# Design review: a minibinder for an Oceanibaculum riboflavin kinase domain

The target is a riboflavin kinase domain-containing protein from Oceanibaculum.

Target sequence: MGPAHRGRVAAGRGFASDRMALEPVHQGLQALAGGIGMVPGTLNLLLDLPFVGFLPFYVTEADLGVTVWTDHAPARKGLSIGRALIAGRYRGLILRGDEPDYPANQVEIACEVRLREHLGLADGDRLDFRLVDSFR

Starting binder: GLSNEELAEIKKEEVEETLKFLEVADEWADKQMAEAKEELEENKDKMTPEEIAERKRLFRLPKKEFKKQKKAAREFIAQQ

A model of the two together, with the target as the first chain:
Amino acid sequence: MGPAHRGRVAAGRGFASDRMALEPVHQGLQALAGGIGMVPGTLNLLLDLPFVGFLPFYVTEADLGVTVWTDHAPARKGLSIGRALIAGRYRGLILRGDEPDYPANQVEIACEVRLREHLGLADGDRLDFRLVDSFR
Amino acid sequence: GLSNEELAEIKKEEVEETLKFLEVADEWADKQMAEAKEELEENKDKMTPEEIAERKRLFRLPKKEFKKQKKAAREFIAQQ
Repeated sequence: MGPAHRGRVAAGRGFASDRMALEPVHQGLQALAGGIGMVPGTLNLLLDLPFVGFLPFYVTEADLGVTVWTDHAPARKGLSIGRALIAGRYRGLILRGDEPDYPANQVEIACEVRLREHLGLADGDRLDFRLVDSFR
Repeated sequence: GLSNEELAEIKKEEVEETLKFLEVADEWADKQMAEAKEELEENKDKMTPEEIAERKRLFRLPKKEFKKQKKAAREFIAQQ
């Protein structure tokens, strides 16, 4: 299990990202999670420090079969993805874009529960995760 | 909210943990790659050739990004 990564829930509606809820994207993320059902959408987290973590999986829009980010992040070639335990308990995926201007302290989180509702999170609330190599 | 003093203490602890991780970061990344490759081998019988090729492609990119992350983190910490 990796080090703790700590941050604050970003302003706005992380779970309401319509493009991350597209069925091919959801199916792709579920496959990376070893078949664990991920709630559609992602939560944005702004970390206290620049992110340092090994995200071993990489996907492009071609891999997903749909346009997800090209029209609003044209410098992004793909997403780096890793497995994590969120708040020490919930299985999730950590995602980061690979464009040069992706904020060094930002990650997006997909999770087996809807984190805002399940944990009562508002923008600015603290959340942590640790990268893991498997969910077993 | 947290006071400025409480936030500074939390950040100091995070910096210390990050510096400790950076000491073993390459070994950590090598371990994660080896475990991902082992997972691929364990599951090849359940995968199409296209799925196997995709998993192999995914292994080639993460170390480059990780190197950039380590550099950025070291520079940030040095400026604190």

Every structure here is computed, and every binding outcome is inferred from those models rather than measured.

## Design 1: E to R at position 35

With R replacing E35 in the binder's first helix, predicted affinity is lower than at the start. E35 lies against the like-charged target D133, but R only grazes it and forms no salt bridge. Binder E14 also loses contact with target R6 and D48.

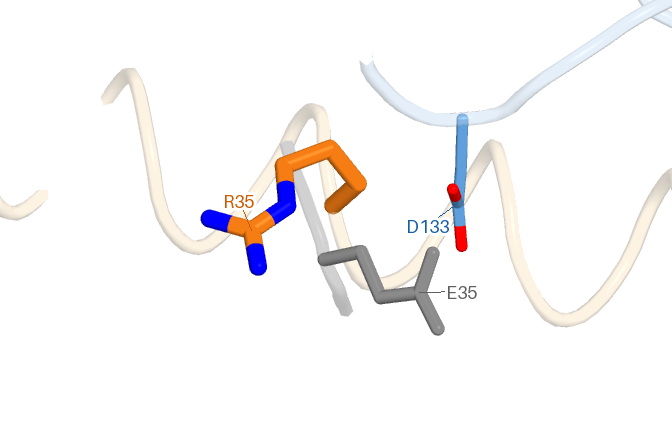
Position 35 changes from E (gray) to R (orange) near target D133 (blue). The close-ups each come from a single predicted structure, whose polar contacts are dashed; the text follows the consensus of the predictions, so the two can differ.

## Design 2: Q to F at position 32, F to R at position 76

These edits, one in each helix, come out far behind in the prediction. Q32 rests on target F54 and D133, whereas F32 meets P56, R83, V132 and D133 in a shifted pose. At position 76, R keeps target P50 but trades L49 for V52. Neither edit can be blamed alone.

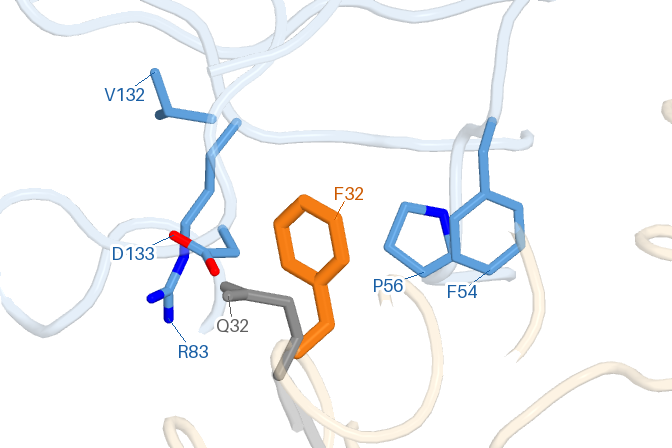
Q to F at position 32 with target F54, P56, R83, V132 and D133, the old binder overlaid on the new pose.

## Design 3: A to E at position 29

Putting E at position 29 is predicted to diminish binding sharply. A29 sits against target F54, and the variant has no reliable pose. A larger, charged side chain probably fits poorly against that ring.

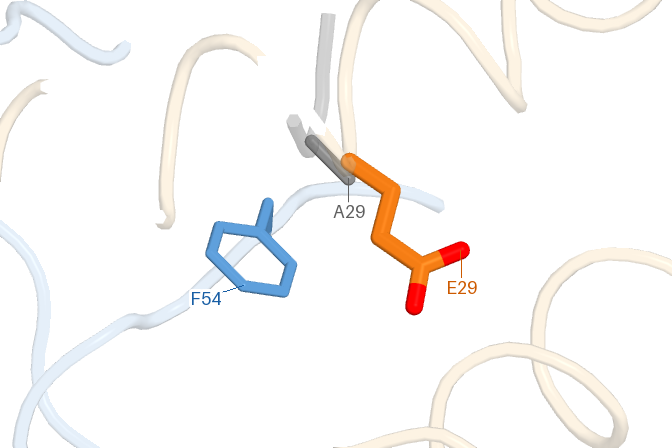
A to E at position 29 near target F54, overlaid on the earlier pose.

## Design 4: P to Y at position 62

With Y at position 62 in the second helix, the design is expected to be a much weaker binder. P62 nestles against target F54 and P56, while the variant cannot be placed with confidence. A broad ring may be hard to fit here.

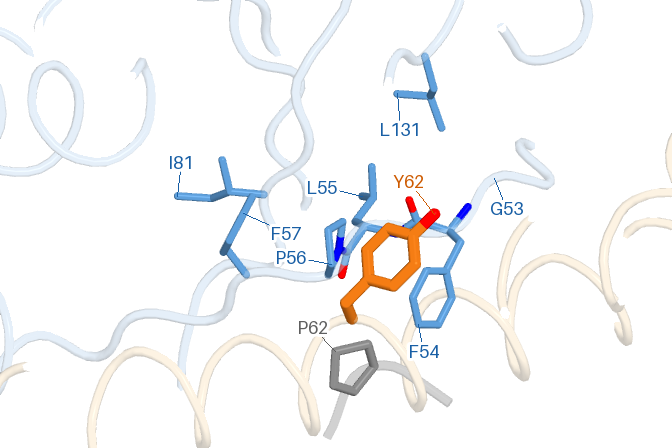
P to Y at position 62 near target F54, P56 and F57, overlaid on the earlier pose.

## Design 5: E to R at position 14

R at position 14 is predicted to be harmful. E14 touches target R6, D48 and L49 and forms a salt bridge with R126. In a shifted pose, R14 contacts H5 and L49 and hydrogen-bonds to the P50 backbone. Its salt bridge is gone, as is the one from binder E17 to target R6, which may explain the decline.

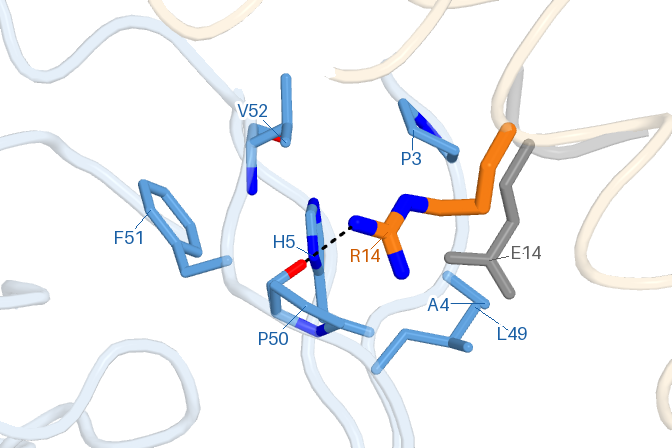
E to R at position 14 with target H5, L49 and P50, the old binder overlaid on the new pose.

## Design 6: V to A at position 15, L to M at position 22

These two first-helix edits come out ahead of the starting binder in the prediction. A15 gives up the contact V15 makes with target L49, while M22 settles on target V52, which L22 only brushes. The pose shifts, bringing binder E17 onto target L49 and binder F21 onto target A4 and H5. The edits' contributions cannot be separated, and both carry forward in the best design so far.

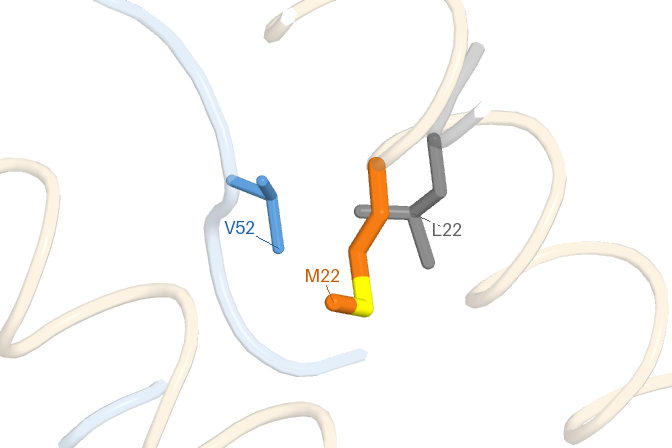
L to M at position 22 beside target V52.

## Design 7: T to V at position 18

With V at position 18, predicted affinity is far lower than for design 6. T18 skims target L49 and P50, whereas V18 lies on V52. The pose moves, and the contacts just gained by binder E17 and F21 disappear. That rearrangement may matter more than the lost hydroxyl.

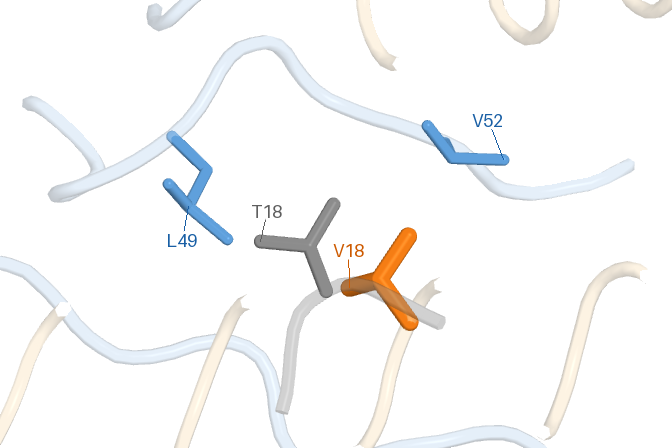
T to V at position 18 with target L49 and V52, the old binder overlaid on the new pose.

## Design 8: K to Y at position 63, K to G at position 70

Together, these second-helix edits are predicted to be very harmful. K63 and K70 make only glancing contact with target F54 and V52, respectively, yet the variant has no dependable pose. Glycine can destabilize a helix, but neither edit is tested alone.

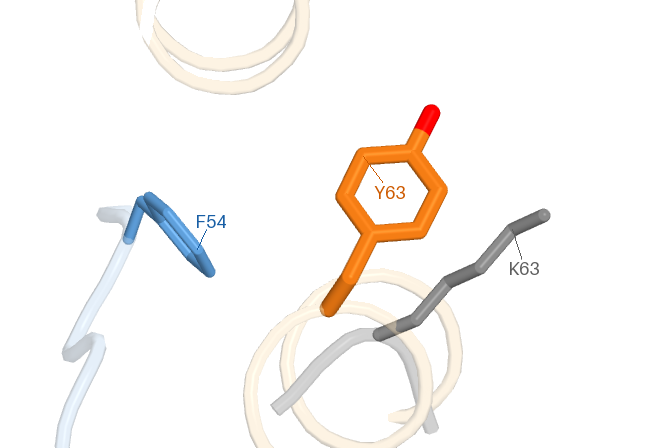
K to Y at position 63 near target F54.

## Design 9: F to L at position 21

L at position 21 is predicted to boost binding over design 6. F21 spreads across target P3, A4, H5 and L49, while the smaller L21 fits against H5 and V52. Binder W28 gains contact with target P3 and a hydrogen bond to the F54 backbone, suggesting that the first helix seats better. The edit joins the best design so far.

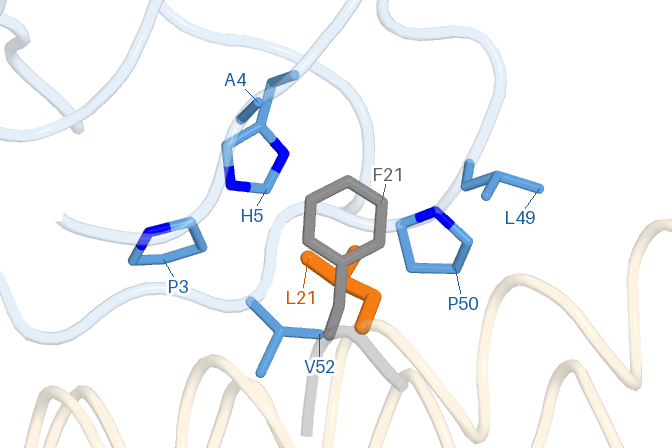
F to L at position 21 among target P3, A4, H5, L49, P50 and V52.

## Design 10: E to Q at position 35

Q at position 35 leaves predicted affinity about level with design 9, and is not kept. It removes the like-charge pairing with target D133 and scarcely touches that residue. Since R does not help either, this repulsion seems to cost little.

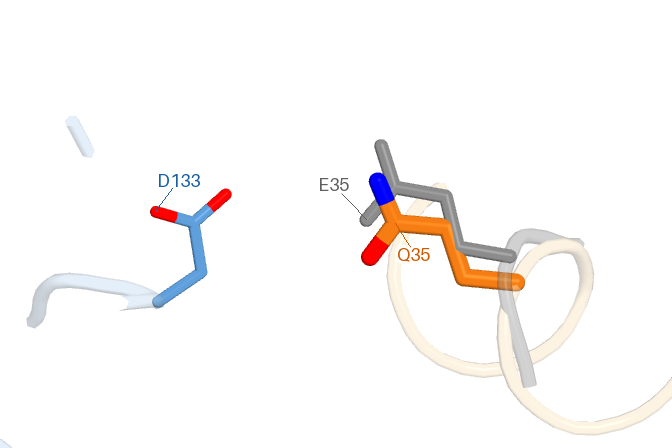
E to Q at position 35 near target D133.

## Design 11: P to F at position 62

F at position 62 comes out far behind in the prediction. Where P62 rests on target F54 and P56, the variant yields no trustworthy pose. The resemblance to Y points to the ring as the likely problem, rather than the hydroxyl.

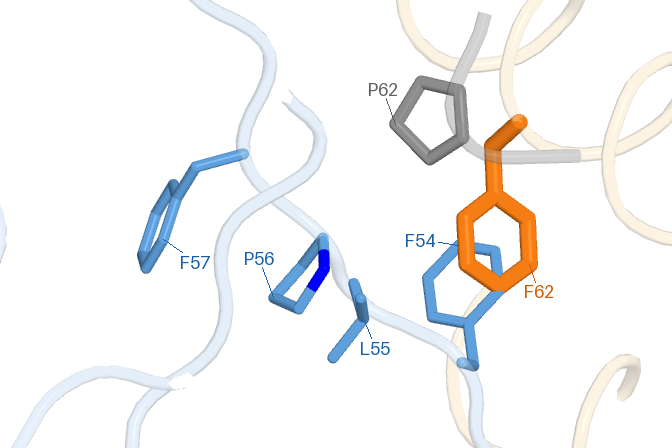
P to F at position 62 near target F54, L55, P56 and F57, overlaid on the earlier pose.

## Design 12: T to V at position 18

Made on design 9, V at position 18 is predicted to be harmless but no better, so T stays. The light touch of T18 on target L49 and P50 becomes firmer packing on L49. Design 7 differs only in having F at position 21, so tolerance for V appears to depend on that neighbor.

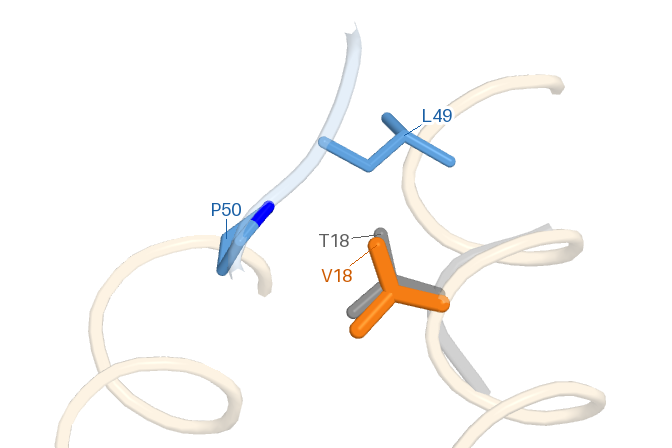
T to V at position 18 beside target L49 and P50.

## Design 13: L to W at position 21

W at position 21 is expected to make a much weaker binder. L21 contacts target H5 and V52, while W21 reaches G2, P3, V52 and G53 in a shifted pose. Binder V24, A25 and W28 lose their contacts with target P3, V52 and G2, respectively. The large ring seems to displace its own neighbors.

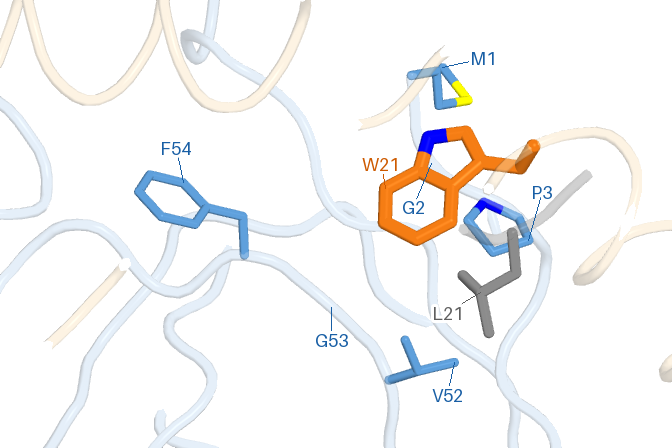
L to W at position 21 with target G2, P3, V52 and G53, the old binder overlaid on the new pose.

## Design 14: A to V at position 29

Predicted affinity is lower with V at position 29. Like A, it touches target F54, but binder W28 loses target P3 and its hydrogen bond to the F54 backbone. Binder K31 also loses its salt bridge with target D133. Taken with design 3, this suggests little room beyond a methyl group.

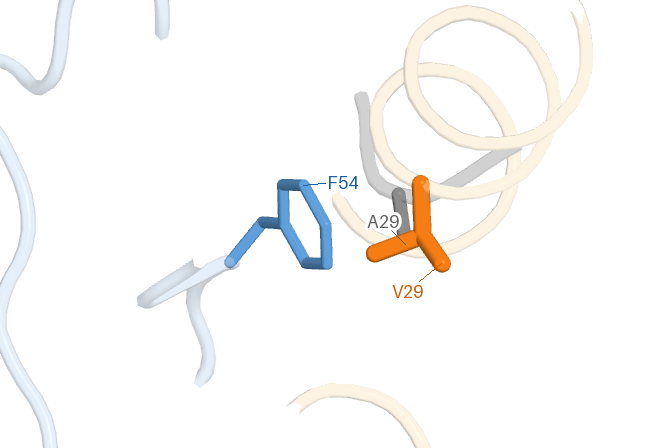
A to V at position 29 against target F54.

## Design 15: E to D at position 17, K to R at position 31

This pair comes out about even with design 9 in the prediction, and is not carried forward. The shorter D17 hardly reaches target L49, which E17 lies against. R31 exchanges the K31 salt bridge with target D133 for a hydrogen bond to the M1 backbone. The effects may be small or may cancel.

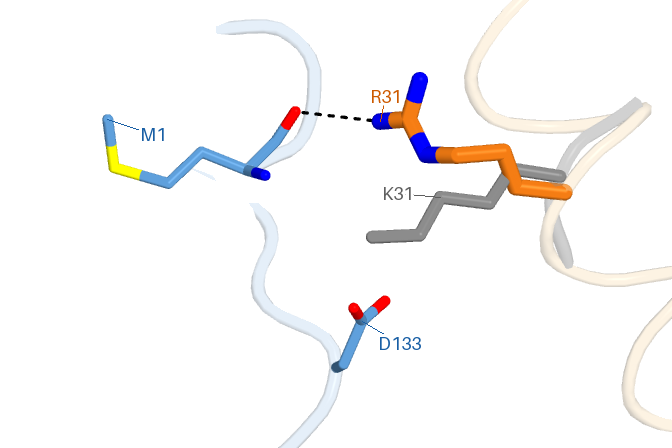
K to R at position 31 with target M1 and D133.

## Design 16: E to W at position 14, L to F at position 21

These two aromatic edits are predicted to diminish binding greatly. The binder adopts a different pose, with W14 covering target P3, L49 and V52, where E14 touches only L49. Position 21 leaves target H5 and V52 for F54. Design 9 already favors L over F, but each edit's share here is unknown.

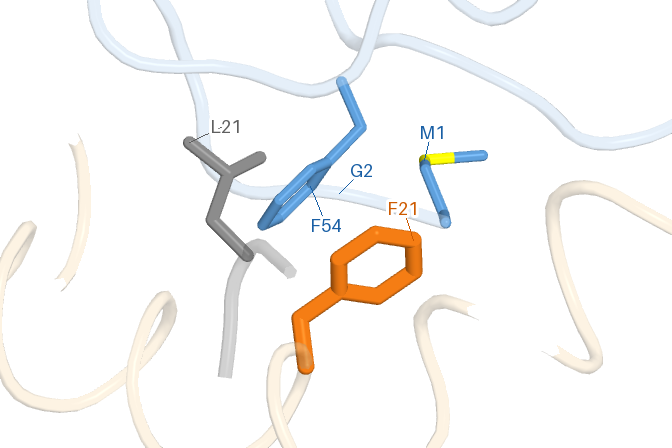
L to F at position 21 with target M1, G2 and F54, the old binder overlaid on the new pose.

## Design 17: P to R at position 62

With R at position 62, the design is expected to be a stronger binder than design 9, and the edit is kept. R62 retains the contacts of P62 with target F54 and P56, reaches Y58 and hydrogen-bonds to S80, although binder K68 loses a hydrogen bond to the target D98 backbone. Unlike Y or F, its flexible chain can probably bend along the surface and bring a polar tip to S80.

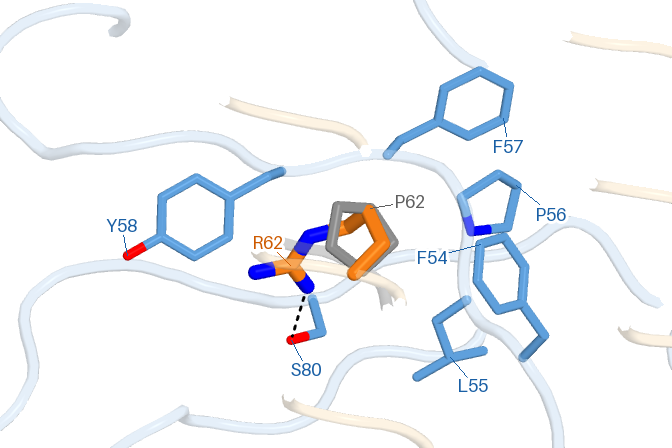
P to R at position 62 with target F54, P56, Y58 and S80.

## The final design

Design 17 is the overall best, with a confidently modelled interface and far higher predicted affinity than the start. It carries V to A at position 15, F to L at position 21, L to M at position 22 and P to R at position 62.

Final binder: GLSNEELAEIKKEEAEETLKLMEVADEWADKQMAEAKEELEENKDKMTPEEIAERKRLFRLRKKEFKKQKKAAREFIAQQ

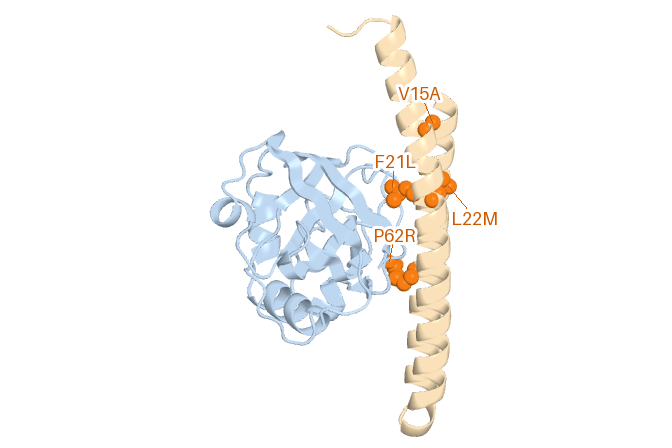
The final complex, with the target pale blue, the binder pale orange and the changed side chains as orange spheres.

## What this target wants

The predictions favor a largely hydrophobic interface centered on target F54 and extending to P3, V52 and L49. Binder W28, A29, Q32, M33, F59, R62 and F66 surround F54, with W28 also hydrogen-bonding to its backbone. Binder V24 and A25 lie on target P3, Q69 hydrogen-bonds to the target G53 backbone, and F76 covers target L49 and P50. At the edges, binder E17, K31 and E65 form salt bridges with target R6, D133 and R96, respectively. Many of these positions are never varied alone, so their roles are read from the model.

The clearest predicted preferences are a medium aliphatic L at position 21, a small A at position 29 and a long, flexible R at position 62. A15 and M22 are supported only as a pair, while position 35 accepts E or Q. The predictions argue against aromatic rings at positions 21 and 62, larger side chains at position 29, and R at positions 14 and 35. V at position 18 is best avoided alongside F21.